# Mutating a minibinder against a putative zinc-binding protein from Methanoculleus

Our target is a putative zinc-binding protein from Methanoculleus: MISMARERRVIVACCGGSYTGQLACRSAVRLAREGYGDLVAVAAVAAGCRPGIEQVLAADDVVVIDGCETGCARAILDRLGLEPDQYIVVAGLPLRSTGYLGIDPQDVDAVVSAGWVRDAGTCIPRKRKDHGAD

Our starting design is a helical minibinder of 78 residues: SLIERVKAEVESRMSPKSREKLDKILPFLEGLNLDEAYREFIKRVKKVGMSRKEERRAAKYVVKVYGEQEEAERAAQQ

Let's look at the site. Target helices present the hydrophobic Leu57 and Leu80 and the charged Arg50 and Glu54, while loops supply accessible backbone and the acidic Asp60, Glu83 and Asp85. The binder starts with its third helix at target Leu80 and Gly81, and its fourth running from the acidic loops across Leu57 to Arg50.

Every structure and binding outcome here is computed rather than measured. We compare each mutant with the best design so far, which I call the template.

## Lysine 46 to alanine

Relative to the starting template, lysine 46 to alanine greatly weakens the predicted association. Lys46, on the binder's third helix, hydrogen-bonds to the backbone of target Gly81. Alanine's side chain cannot do that, and the mutant has no reliable bound arrangement, suggesting that this bond helps anchor the helix. We keep lysine.

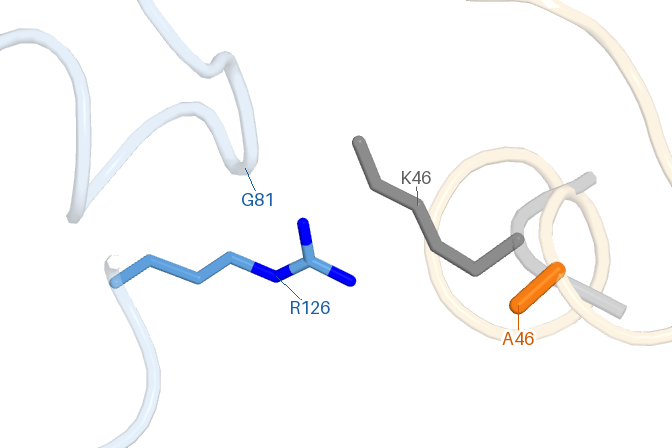
Lysine 46 to alanine near target Gly81 and Arg126, with the old side chain gray, the new one orange and target residues blue. The close-ups each come from a single predicted structure, whose polar contacts are dashed; the text goes by what most predictions agree on, which may be fewer bonds.

## Arginine 52 to tryptophan

As a result of changing arginine 52 to tryptophan, much predicted affinity is lost. Arg52, on the binder's fourth helix, rests against target Glu83 and forms a salt bridge with Asp85. With tryptophan, no convincing complex emerges. A bulky, neutral ring probably suits this acidic loop poorly, and arginine stays.

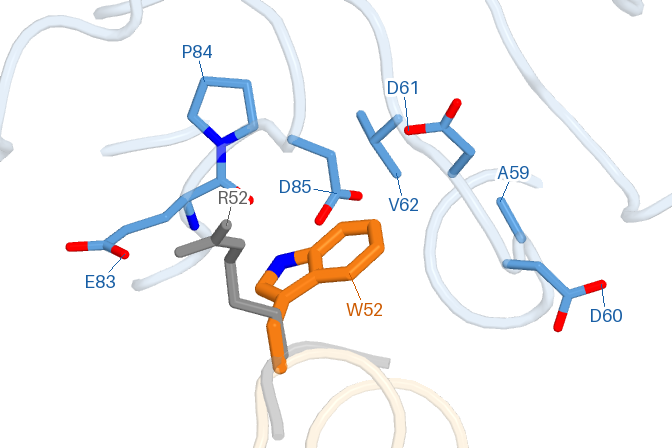
Arginine 52 to tryptophan, with target Asp60, Glu83 and Asp85.

## Alanine 59 to valine

For alanine 59 to valine, the consequence for modelled complex formation is a large loss. Ala59, on the binder's fourth helix, sits against target Leu57, whereas the mutant cannot be placed with confidence. Valine's branch may crowd that contact, and it is also less comfortable in a helix. We retain alanine.

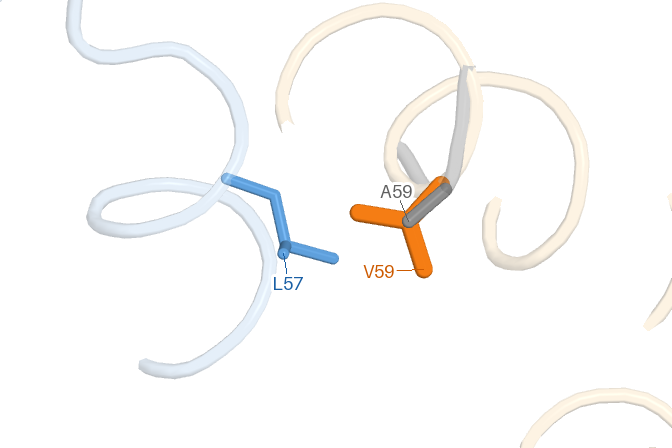
Alanine 59 to valine beside target Leu57.

## Arginine 52 to tyrosine

In the arginine 52 to tyrosine mutant, predicted recognition of the target is far poorer than in the template. No dependable binding mode replaces the one in which arginine meets target Glu83 and Asp85. Tyrosine can donate a hydrogen bond, but that apparently cannot substitute for a flexible, charged side chain. The template stands.

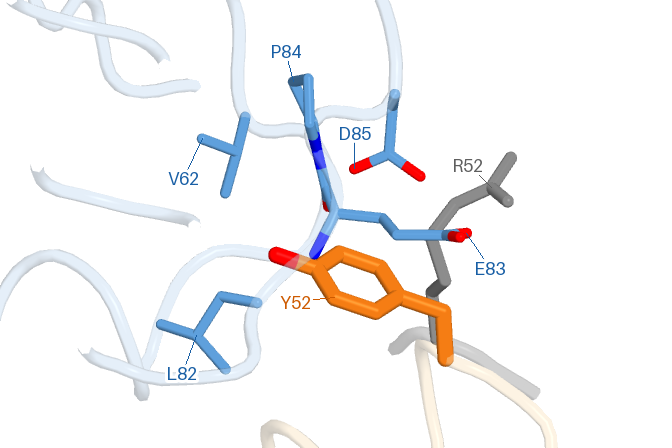
Arginine 52 to tyrosine, with target Glu83, Pro84 and Asp85.

## Arginine 52 to valine

Compared with the template, arginine 52 to valine weakens the computed association. Valine still touches target Glu83, but the salt bridge to Asp85 disappears. The binder shifts, and its Lys53 and Arg56 gain hydrogen bonds to the backbone of target Asp60 and Glu83, respectively. These seem not to repay the missing charge pair, so we keep arginine.

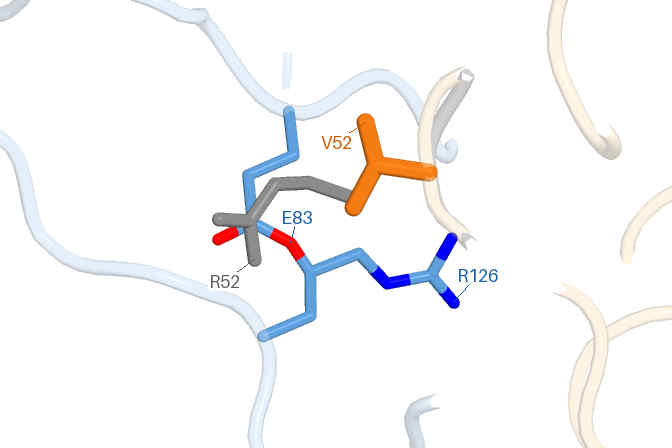
Arginine 52 to valine near target Glu83 and Arg126.

## Isoleucine 42 to methionine

By changing isoleucine 42 to methionine, we gain predicted affinity. On the binder's third helix, isoleucine only grazes target Leu80, Gly81 and Leu82. Methionine settles against Gly81, the binder moves, and its Arg56 picks up contact with target Leu82. Glycine leaves the backbone exposed, and a longer, flexible side chain plausibly reaches that surface more easily. Met42 joins the template.

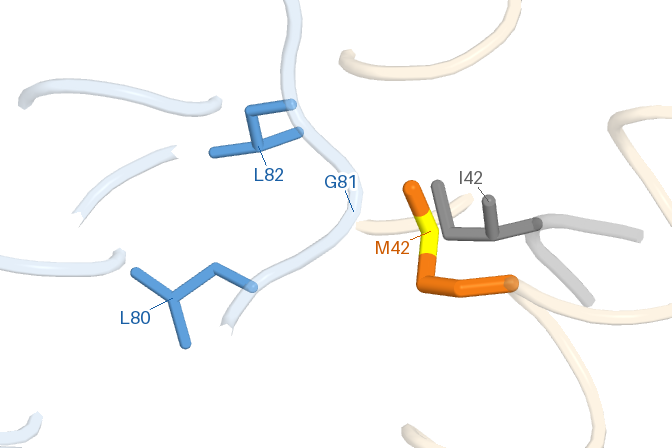
Isoleucine 42 to methionine beside target Leu80, Gly81 and Leu82.

## Glutamine 77 to asparagine

The effect of glutamine 77 to asparagine on predicted complex formation is a gain. This position lies near the binder's C-terminus, on the fourth helix, and neither amide makes lasting contact with the target. The contacts do not explain the result, but we carry Asn77 forward alongside Met42.

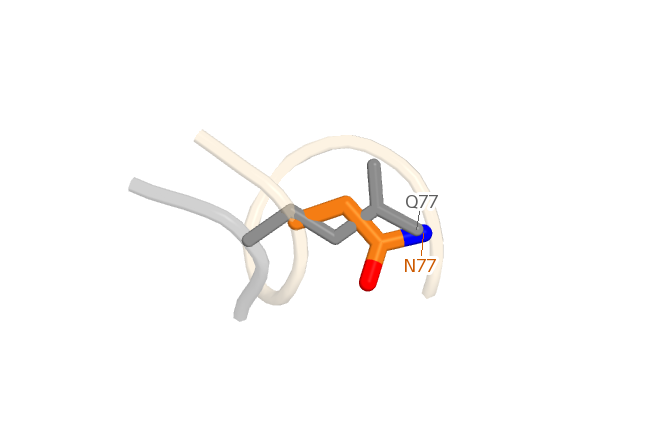
Glutamine 77 to asparagine, with no target residue close enough to draw.

## Serine 51 to threonine

In the serine 51 to threonine mutant, modelled recognition is much poorer than in the template. Ser51, in the binder loop before the fourth helix, only brushes target Arg126, and the mutant finds no reliable placement. So faint a contact hardly explains the drop, although the extra methyl group might disturb the turn. Serine stays.

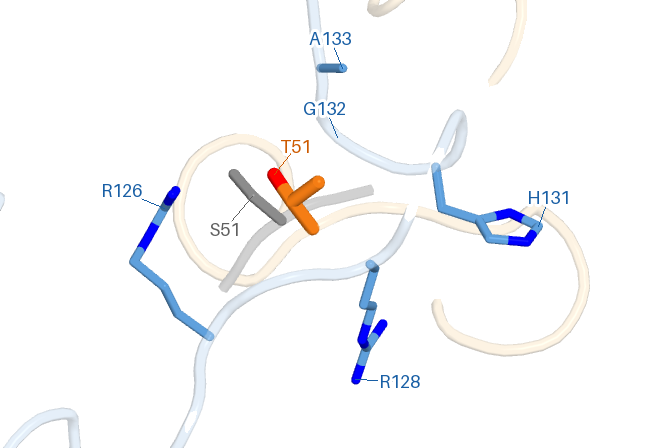
Serine 51 to threonine, with target Arg126, Arg128 and His131.

## Glutamate 70 to tyrosine

Against the template, glutamate 70 to tyrosine sharply weakens the expected association. Glu70, on the binder's fourth helix, has no consistent target partner, yet with tyrosine the bound arrangement becomes uncertain. We have no lost contact to blame, and we keep glutamate.

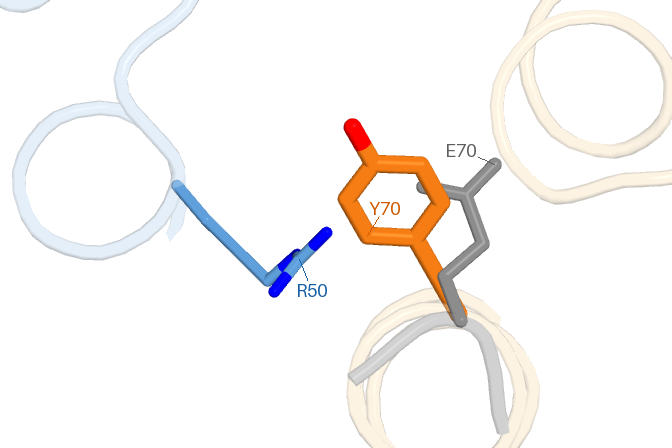
Glutamate 70 to tyrosine near target Arg50.

## Arginine 52 to lysine

Changing arginine 52 to lysine costs predicted affinity. In the current template, arginine forms salt bridges with target Glu83 and Asp85, lies against Glu83 and Arg126, and hydrogen-bonds to the backbone of Ile124 and Pro125. Lysine, in a shifted complex, keeps only the Glu83 packing and the Asp85 bridge.

So charge alone seems insufficient. Arginine's broad guanidinium group can engage several partners at once, which may be why it outperforms the aromatic rings, valine and lysine alike. It remains in place.

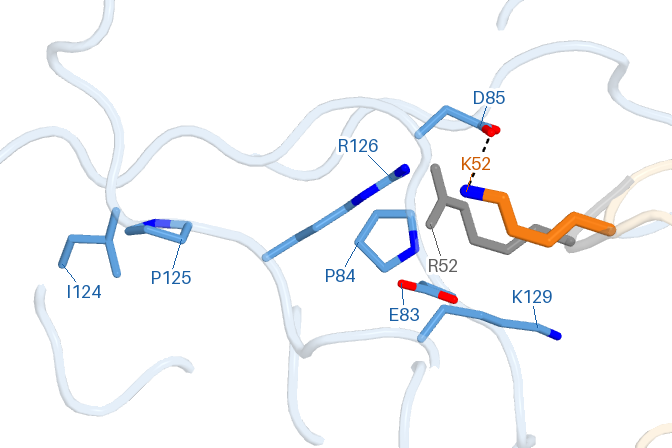
Arginine 52 to lysine, with target Glu83, Asp85, Ile124, Pro125 and Arg126.

## Glutamate 55 to aspartate

For glutamate 55 to aspartate, the result is a large loss in computed complex formation. Glu55, early in the binder's fourth helix, makes no persistent target contact, and the mutant yields no trustworthy complex. Contacts offer no explanation, though aspartate's lower helix propensity could matter. The template is unchanged.

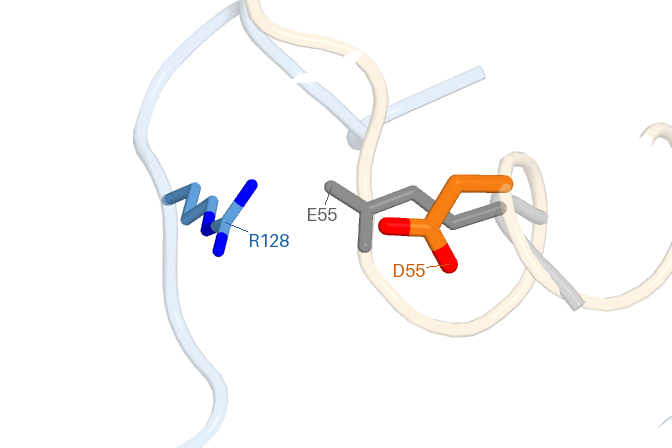
Glutamate 55 to aspartate near target Arg128.

## Glutamate 71 to lysine

In the glutamate 71 to lysine mutant, predicted recognition falls far below the template's. Glu71, late in the binder's fourth helix, lies against target Arg50 in a salt bridge. Lysine holds no stable contact, the binder shifts, and its Arg52 loses the hydrogen bond to the backbone of target Ile124. We have probably exchanged attraction for repulsion, and glutamate stays.

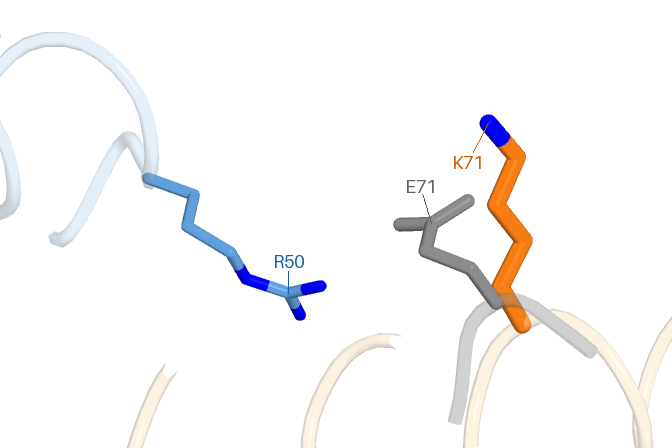
Glutamate 71 to lysine, with target Arg50.

## Alanine 59 to valine, alongside Met42 and Asn77

Relative to the present template, alanine 59 to valine again greatly weakens the modelled association. Alanine still meets target Leu57, and valine again leaves the binder's placement unresolved. The intervening mutations apparently make a branched side chain no more welcome here, so we keep alanine.

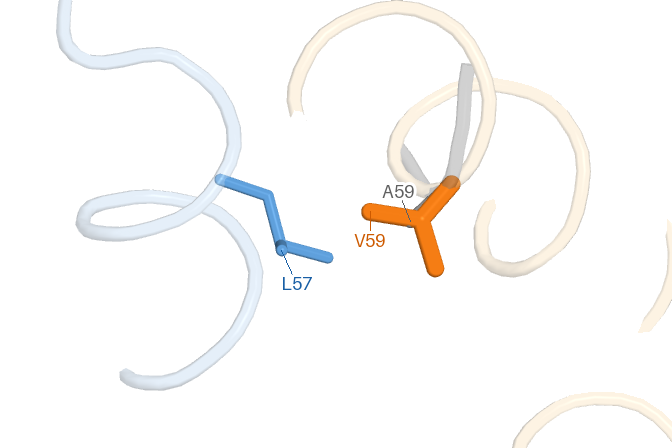
Alanine 59 to valine, shown with target Leu57.

## Lysine 21 to histidine

With lysine 21 to histidine, predicted affinity is essentially neither gained nor lost. Lys21, on the binder's second helix, makes only glancing contact with target Asp130, and histidine has no regular partner. There seems little at stake here, and the template keeps lysine.

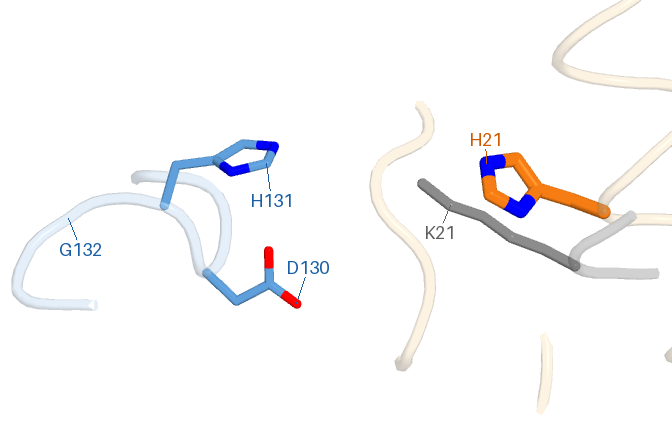
Lysine 21 to histidine near target Asp130, His131 and Gly132.

## Methionine 42 to threonine

The consequence of methionine 42 to threonine for predicted complex formation is a large loss. Methionine rests on target Gly81, while the mutant has no well-defined docking position. Threonine branches near the backbone like the original isoleucine, but is smaller and more polar. Together, the three residues suggest that nonpolar reach matters here. Methionine stays.

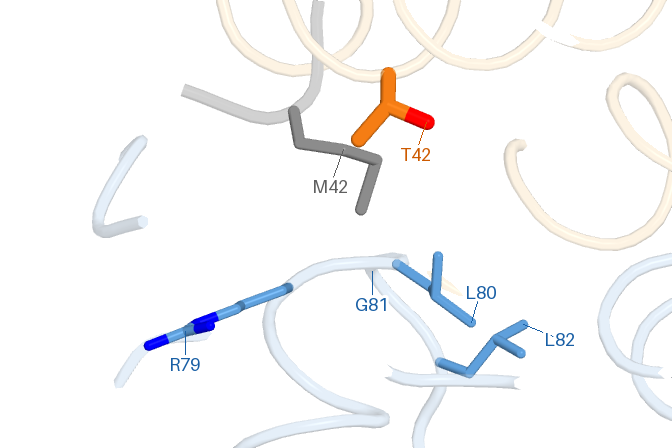
Methionine 42 to threonine, with target Arg79, Leu80, Gly81 and Leu82.

## Glutamate 71 to valine

In the glutamate 71 to valine mutant, computed recognition is poorer than in the template. The salt bridge to target Arg50 gives way to a faint touch, the binder moves, and its Arg52 again loses the bond to target Ile124. Removing the negative charge does less harm than reversing it, consistent with an electrostatic role. We retain glutamate.

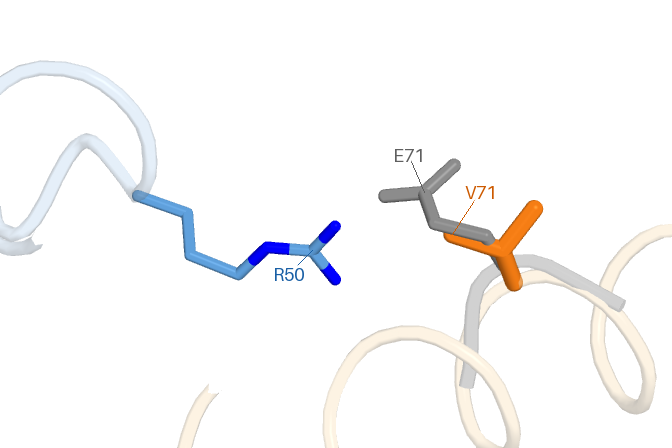
Glutamate 71 to valine, with target Arg50.

## Lysine 60 to leucine

Relative to the template, lysine 60 to leucine strengthens the predicted association. On the binder's fourth helix, lysine lies against target Leu57 and Ala58. Leucine keeps those contacts and adds Glu54, plausibly covering this largely nonpolar patch better.

The binder also resettles. Its Arg13 forms a salt bridge with target Asp60, its Leu34 meets target Arg50, and its Lys64 meets target Glu54. In exchange, binder Arg52, Arg56 and Val63 let go of target Ile124, Leu82 and Arg50, respectively. The benefit may therefore reflect the whole rearrangement. Leu60 enters the template.

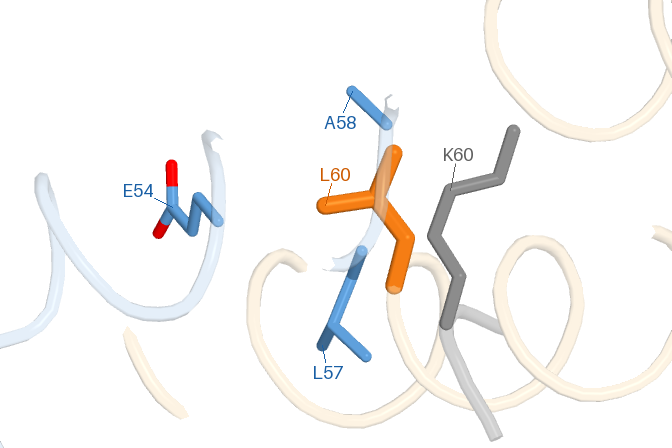
Lysine 60 to leucine beside target Glu54, Leu57 and Ala58.

## The resulting design

Our best design combines isoleucine 42 to methionine, glutamine 77 to asparagine and lysine 60 to leucine. It is predicted to bind far better than the starting design, with a confidently modelled interface.

Here is its sequence: SLIERVKAEVESRMSPKSREKLDKILPFLEGLNLDEAYREFMKRVKKVGMSRKEERRAALYVVKVYGEQEEAERAANQ

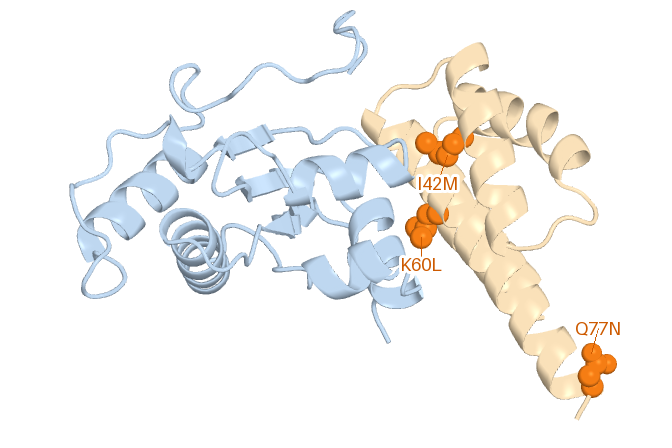
The whole final complex, with the target pale blue, the binder pale orange and the side chains of binder Met42, Leu60 and Asn77 as orange spheres.

## What this target wants from a binder

Around target Leu57, the predictions favor closely fitted nonpolar side chains: the binder's small Ala59, with Leu60 and Val63. At target Leu80 and Gly81, they favor a long, flexible Met42 and a hydrogen-bond donor in Lys46. Binder Tyr38 also bonds to the target backbone there, although we have no mutant to test it.

At the acidic loops, the preference is for positive charge, particularly arginine at binder position 52, facing target Glu83 and Asp85. In the final model, binder Arg56 also pairs with target Asp85, and binder Arg13 and Arg57 with target Asp60. Target Arg50 appears to want an acidic partner, supplied by binder Glu71 in earlier templates and by Glu68 in the final complex.

On the binder, the predictions argue against replacing Arg52, trimming Lys46 to alanine, putting valine at 59 or threonine at 42, and removing or reversing the charge facing target Arg50. They also favor keeping binder Ser51, Glu55 and Glu70, since a residue that scarcely meets the target is not necessarily free to change.